Interviewer: How does the starting nanobody sit on its target, a DUF6291 domain-containing protein from Alistipes?

Target sequence: MSTPKADAKERNGFTFFRSFRDAVEMTDRDDQLVLYKAIANYALDGVEPDVSALGALGRLCWTAIRPNIKSGIIRYRN

Starting design: QVQLVESGGGSVQAGGSLRLSCAASGSTSSILFVGWFRQAPGKEREGVAALGWSTGRTYYADSVKGRFTVSLDNAKNTVYLQMNSLKPEDTALYYCAAYAPDPDSGDPNPRAVYWGQGTQVTVSA

Folding the sequences together gives this model.
Amino acid sequence: MSTPKADAKERNGFTFFRSFRDAVEMTDRDDQLVLYKAIANYALDGVEPDVSALGALGRLCWTAIRPNIKSGIIRYRN
Amino acid sequence: QVQLVESGGGSVQAGGSLRLSCAASGSTSSILFVGWFRQAPGKEREGVAALGWSTGRTYYADSVKGRFTVSLDNAKNTVYLQMNSLKPEDTALYYCAAYAPDPDSGDPNPRAVYWGQGTQVTVSA
């Protein structure tokens, strides 16, 4: 028997801003893979990426875009 | 709105040095970071070095650590890339880019990447 999802705050979608894509595209292909997953997982589920998997520029990129993503999460919950 | 202009490219023999400049104008106090990138013919663009604008923290690709230094002159709003011990493999078109607010966007807390036009660096054997 499944429980109802009426109380779940599961997010079905989010705004992926052009600035996220543009910042991620500054990084190499390995970092891009980590970052694209990080944007989706953080925006939808609140799951932080493993930043040790990123190079230095990838970590800088994440630090720069994460606040915009968090703002979207906060607006959704309110 | 940020505009970036690179300069300082040129030809040099291996072992030599060059200093690239990235002069920023417009809404520069709100820049989050500036990065240096390069692209050689037939290769993908790669990040070389970056600097957090307010923090002053620097970031380097492994291939340039110990040879390149990125710095900021706040009075001139200019980011430098000092390139020492240059190798033929460093030959590329070098760009700077800034991640900064975009007030013309309709997005909440909007950001954009602003690119310069590039400056050529050629290192001969």
């Amino acid at each position: 028997m499944s429980t109802p999802k009426a109380d779940a705050k599961e997010r079905n979608g989010f705004t992926f801003f052009r600035s996220f894509r543009d910042a991620v595209e500054m990084t190499d292909r390995d970092d891009q893979l980590v970052l694209y997953k990080a944007i989706a997982n953080y925006a939808l589920d609140g799951v932080e990426p493993d930043v040790s998997a990123l190079g230095a520029l990838g970590r800088l990129c994440w630090t720069a875009i994460r606040p915009n993503i968090k703002s979207g999460i906060i607006r959704y919950r309110n | 709105q940020v505009q970036l202009v690179e300069s300082g490219g040129g030809s040099v023999q291996a072992g030599g040095s060059l200093r690239l400049s990235c002069a920023a104008s417009g809404s520069t106090s709100s820049i989050l970071f500036v990065g240096w990138f390069r692209q050689a013919p037939g290769k993908e663009r790669e990040g070389v070095a970056a600097l957090g604008w307010s923090t002053g923290r620097t970031y380097y690709a492994d291939s340039v650590k110990g040879r390149f230094t990125v710095s900021l002159d706040n009075a001139k709003n200019t980011v430098y890339l000092q390139m020492n011990s240059l190798k033929p493999e460093d030959t590329a078109l070098y760009y700077c880019a800034a991640y900064a607010p975009d007030p013309d966007s309709g997005d909440p807390n909007p950001r954009a990447v602003y690119w310069g036009q590039g400056t050529q660096v050629t290192v001969s054997a």

Designer: It lies across a mostly helical surface. Binder F33 in CDR1, Y59 in CDR2 and framework F37 and W115 cover a hydrophobic patch of target M26, A56, L57, L60 and A64. In CDR3, Y99 rests among target S19, A23, A64 and I65, while later residues reach target F17, D22, N68 and R75. Binder E44 forms a salt bridge with target R29.

Numbering is sequential along each chain, not by an antibody scheme. All structures and outcomes here are computed, not measured.

Interviewer: The first trial edits the binder with F33->E/D107->K/V113->I. What happens?

Designer: F33 touches target M26, L60 and A64, D107 touches target F17, and V113 target D22 and M26. The predicted effect is strongly negative, with no reliable pose. Charge on the hydrophobic patch is one plausible cause.

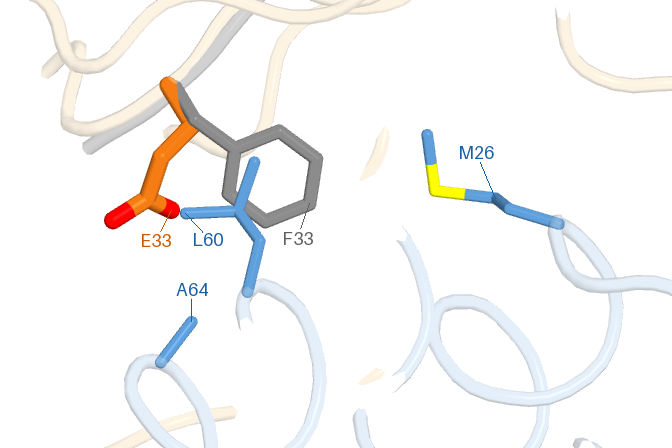
F33->E overlaid on the earlier pose, with the old side chain gray, the new one orange, and target M26, L60 and A64 blue. The close-ups each come from a single predicted structure, whose polar contacts are dashed; the text goes by what most predictions agree on, which may be fewer bonds.

Interviewer: What about F33->Y/A97->D/D107->W?

Designer: F33 and D107 have those same partners, and A97 grazes target M26. Again the predicted effect is very negative, and the placement is uncertain. Polar groups near that methionine may be costly to bury.

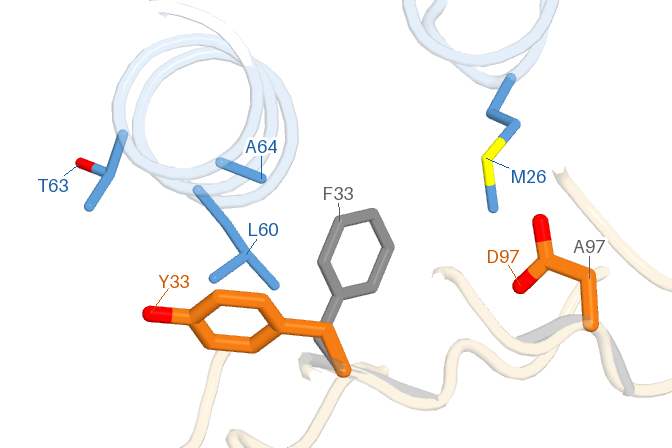
F33->Y/A97->D overlaid on the earlier pose, near target M26, L60, T63 and A64.

Interviewer: And A50->L/Y99->M/D107->N?

Designer: A50 brushes target L57 and L60, Y99 spans the helices, and D107 meets target F17. The prediction is negative, without a dependable pose. Crowding at position 50 or losing the ring at 99 could contribute.

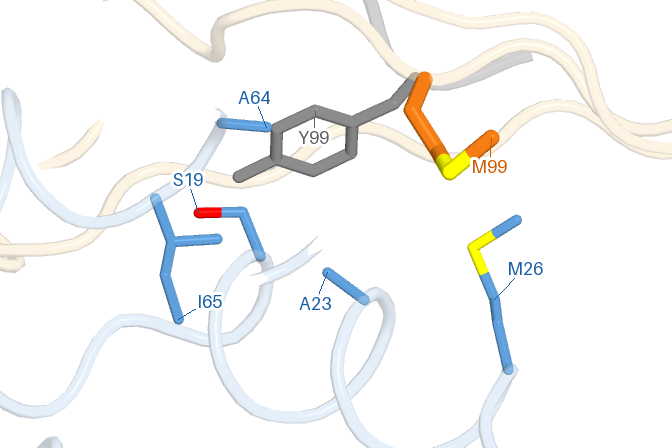
Y99->M overlaid on the earlier pose, among target S19, A23, M26, A64 and I65.

Interviewer: How does A50->Y/N109->Q/V113->F fare?

Designer: A50 borders the target leucines, N109 hydrogen-bonds to target N68, and V113 meets target D22 and M26. This has a negative predicted effect. No clear pose emerges, perhaps because the new rings lack room.

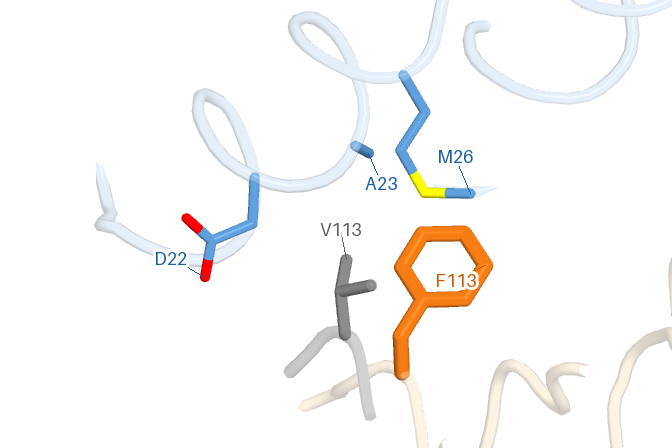
V113->F beside target D22, A23 and M26.

Interviewer: What about G106->S/V113->M?

Designer: G106 has no stable partner, while V113 lies against target D22 and M26. The predicted effect is strongly positive, and this becomes the working design.

S106 still lacks a stable contact, and M113 keeps only target D22. Binder G47 gains a backbone-to-backbone hydrogen bond with target M26, while binder F37, R45 and Y99 lose contacts with target L57, E25 and I65, respectively. Flexible, unbranched methionine may let the framework settle differently, or serine may restrain the loop. Neither edit is tested alone.

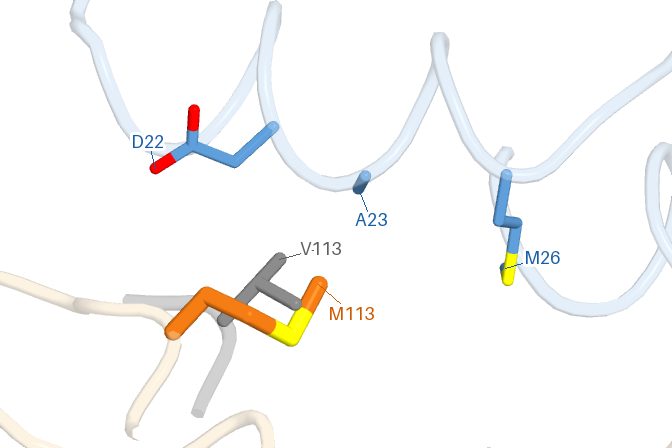
V113->M beside target D22, A23 and M26.

Interviewer: What does L32->I/Y59->D/N109->T do from there?

Designer: L32 skims target A64, Y59 covers target A56 and L60, and N109's backbone bonds to target N68. The predicted effect is large and negative, leaving the pose unresolved. Aspartate probably suits that nonpolar surface poorly.

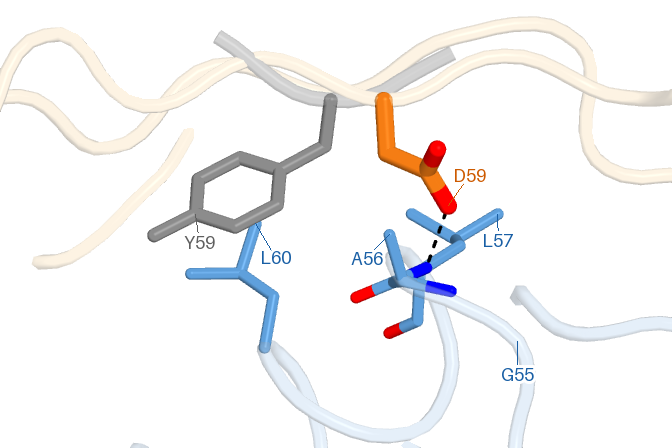
Y59->D near target G55, A56, L57 and L60.

Interviewer: And Y99->H/P108->I/N109->Q?

Designer: Y99 touches target S19 and A64, P108 target R75, and N109 target N68. The prediction is strongly negative. Q109 keeps the backbone bond, but H99 retains only target A64, and I108 merely brushes target S71 and R75. New contacts elsewhere apparently fail to offset the looser packing.

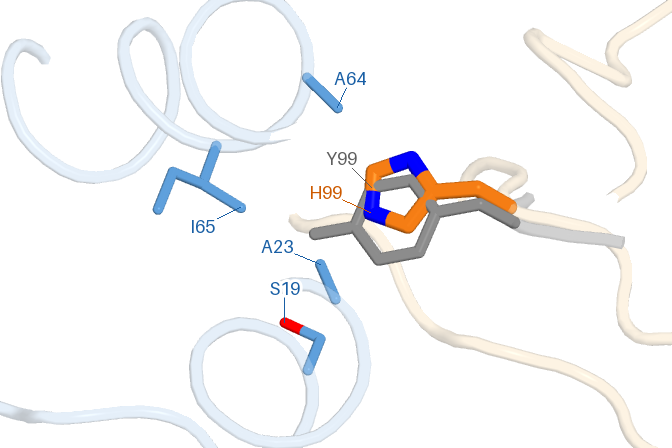
Y99->H among target S19, A23, A64 and I65.

Interviewer: What follows from A50->I/Y99->L/P108->W?

Designer: A50 grazes the target leucines, Y99 meets target S19 and A64, and P108 target R75. A large negative effect is predicted, with no trustworthy pose. Added bulk or the missing tyrosine may spoil the fit.

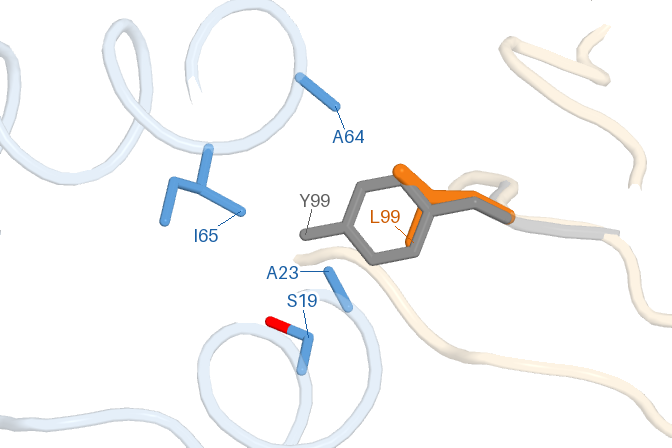
Y99->L overlaid on the earlier pose, among target S19, A23, A64 and I65.

Interviewer: And A50->F/P108->F?

Designer: The old residues again adjoin target L57, L60 and R75. The predicted effect is sharply negative and the placement unclear, even with binder Y99 intact. A light contact may not mean there is space for a ring.

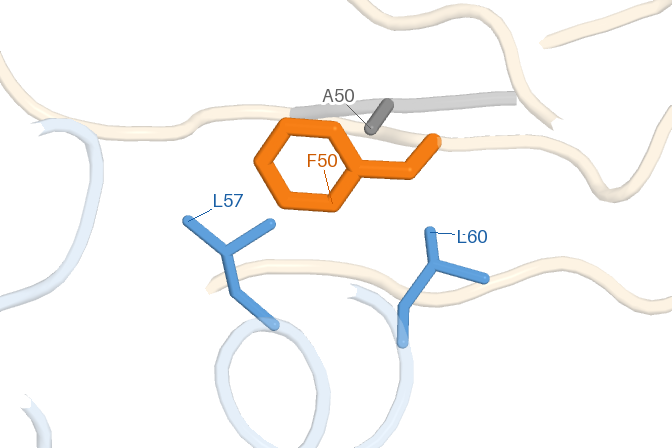
A50->F beside target L57 and L60.

Interviewer: How about L32->P/F33->R/A112->I?

Designer: F33 covers the hydrophobic patch, while L32 and A112 skim target A64 and S19, respectively. The prediction comes out very negative, without a settled pose. Arginine may bury a charge, and proline could distort CDR1.

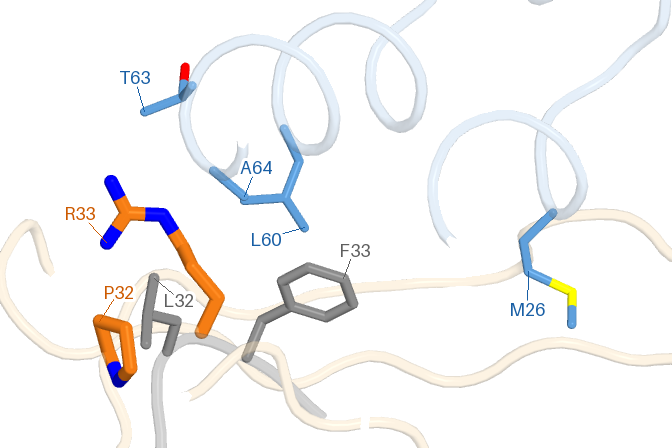
L32->P/F33->R near target M26, L60, T63 and A64.

Interviewer: What happens with G52->R/N109->D/R111->L?

Designer: G52 has no regular contact, N109's backbone bonds to target N68, and R111 grazes target S19 and N68. The predicted effect is positive, so all these edits join the working design.

D109 now lies against target F17 and S19, hydrogen-bonding to the backbone of target R18 and S19 and to the S19 side chain. R52 only brushes target T63, and L111 touches target S19, A64 and N68 lightly. Binder Y99 gains a bond to the target S19 backbone. Binder P108 and P110 take over target F17 from D107, with P108 leaving target R75.

A carboxylate suits the exposed backbone amides at the start of a helix, making D109 a plausible contributor, though the trial does not isolate it.

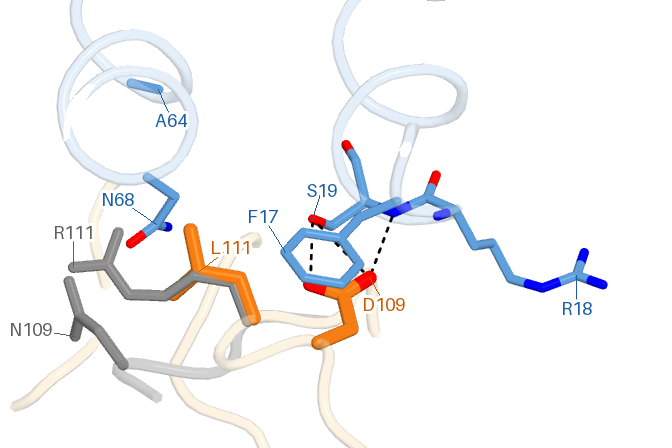
N109->D/R111->L near target F17, R18, S19, A64 and N68, with the old binder overlaid on the new pose.

Interviewer: What about F33->I/Y59->D/L111->Y?

Designer: F33 and Y59 cover the hydrophobic patch, and L111 has those light contacts. The predicted effect is strongly negative. I33 keeps the same partners, D59 bonds to the backbone of target A56 and L57, and Y111 meets target N68. However, binder Y99 and D109 lose their bonds to the backbone of target S19 and R18, respectively, which may outweigh the gains.

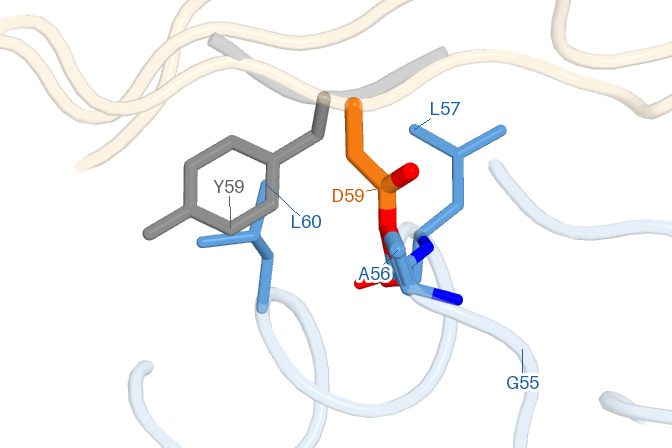
Y59->D beside target G55, A56, L57 and L60.

Interviewer: And F33->L/Y99->E/L111->I?

Designer: F33 sits on the patch, Y99 among target S19, A23, A64 and I65, and L111 near target N68. The prediction is heavily negative, with no reliable placement. Glutamate probably fits poorly in tyrosine's largely nonpolar site.

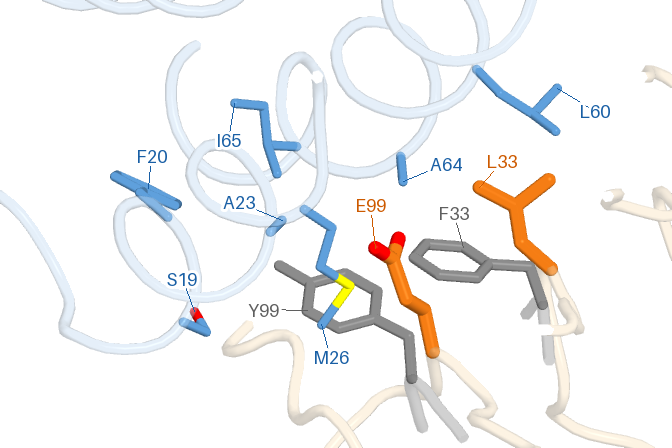
F33->L/Y99->E among target S19, A23, M26, L60, A64 and I65.

Interviewer: How does Y59->K/P108->S/P110->R do?

Designer: Y59 covers target A56 and L60, both prolines touch target F17, and P110 also meets target N68. A strongly negative effect is predicted, and the pose is uncertain. Losing the prolines may loosen CDR3, while lysine lacks tyrosine's flat surface.

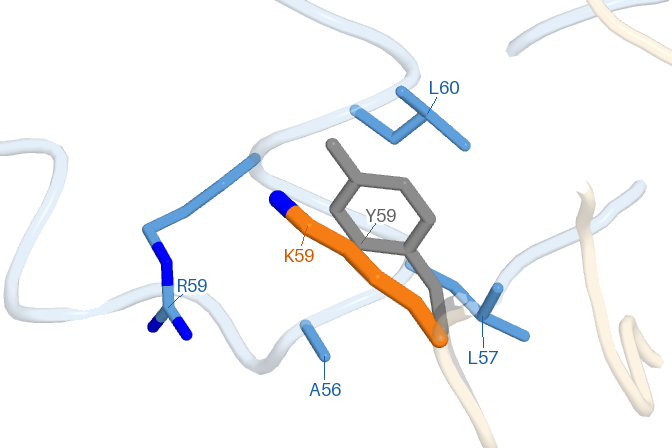
Y59->K near target A56, L57, R59 and L60.

Interviewer: What about Y99->F/P110->Y/A112->Q?

Designer: Y99 bonds to the target S19 backbone, P110 touches target F17 and N68, and A112 grazes target S19. The predicted effect is very negative. F99 preserves the packing but lacks the bonding hydroxyl, Y110 keeps only target F17, and Q112 stays peripheral. Binder D107 gains a salt bridge with target R75, yet P108 and D109 leave target F17, and D109 loses its bond to target R18. Disturbing this network is the likely cost.

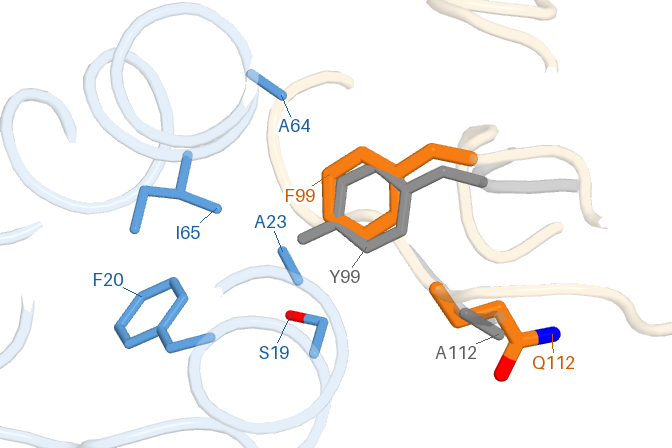
Y99->F/A112->Q near target S19, F20, A23, A64 and I65.

Interviewer: And Y99->Q/D109->N?

Designer: Both old residues bond to target S19, and D109 also to target R18. The predicted effect is large and negative, with no convincing pose. Position 109 merely reverts to asparagine, but its lost charge and the lost ring at 99 could both matter.

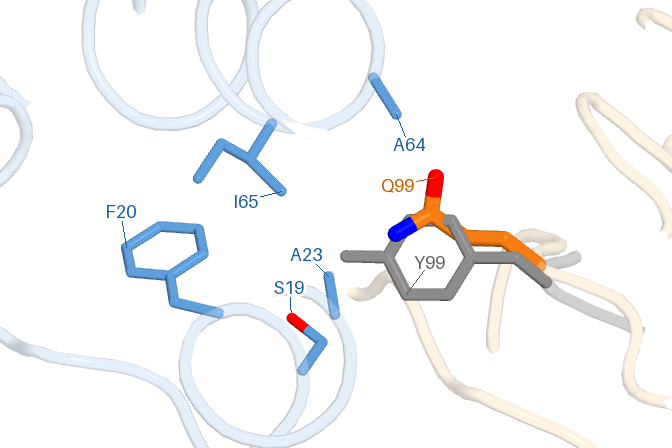
Y99->Q among target S19, F20, A23, A64 and I65.

Interviewer: What comes of F33->I/Y59->M/P110->R?

Designer: F33 and Y59 share the patch, while P110 meets target F17 and N68. The prediction is strongly negative, and the binder sits differently. I33 touches target M26 and L57, M59 lies among target A23, M26, L57, L60 and C61, and R110 forms a salt bridge with target D30. These contacts seem a poor substitute for the previous arrangement.

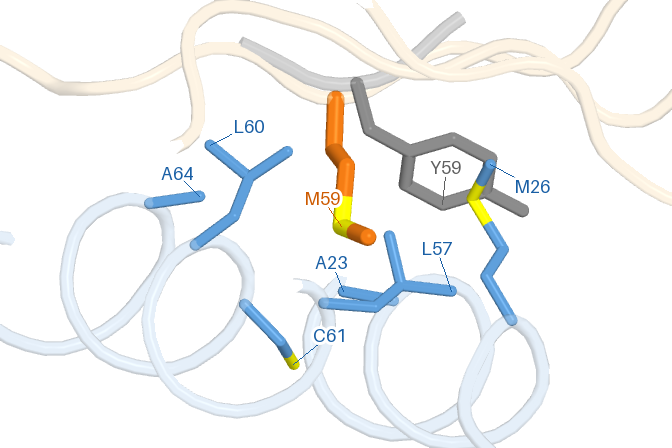
Y59->M near target A23, M26, L57, L60 and C61, with the old binder overlaid on the new pose.

Interviewer: And F33->L/M113->G?

Designer: F33 contacts target M26, L60 and A64, and M113 target D22. The effect is predicted to be strongly negative, leaving no clear pose. Both edits remove packing surface, and glycine may also slacken the loop.

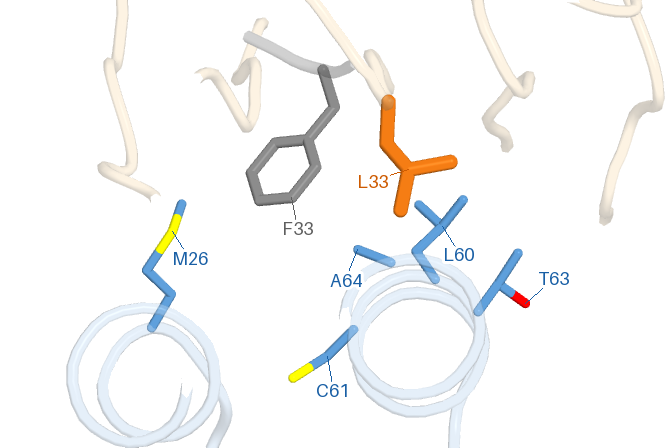
F33->L beside target M26, L60, C61, T63 and A64.

Interviewer: Which design is best overall?

Designer: The working design carrying G52->R/G106->S/N109->D/R111->L/V113->M. Its interface is confidently modelled, and the predicted effect relative to the start is strongly positive.

Final sequence: QVQLVESGGGSVQAGGSLRLSCAASGSTSSILFVGWFRQAPGKEREGVAALRWSTGRTYYADSVKGRFTVSLDNAKNTVYLQMNSLKPEDTALYYCAAYAPDPDSSDPDPLAMYWGQGTQVTVSA

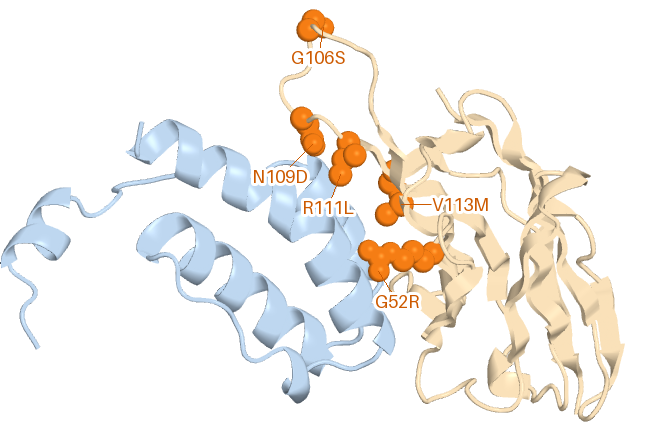
The whole final complex, with the target pale blue, the binder pale orange and side chains that differ from the start as orange spheres.

Interviewer: What does this target want from a binder?

Designer: Edits always come in groups here, so individual preferences are inferred. The predictions favor aromatic binder F33 and Y59 over target M26, A56, L60 and A64, supported by binder F37 and the G47 backbone at target M26. They favor tyrosine at binder 99, with its ring between the helices and its hydroxyl at the target S19 backbone. They also favor a short carboxylate at binder 109 facing target R18 and S19, flanking prolines against target F17, and flexible methionine at binder 113 beside target D22.

They disfavor combinations that put charge on the hydrophobic patch, enlarge binder A50, replace those prolines or exchange the key aromatics, even for close chemical relatives.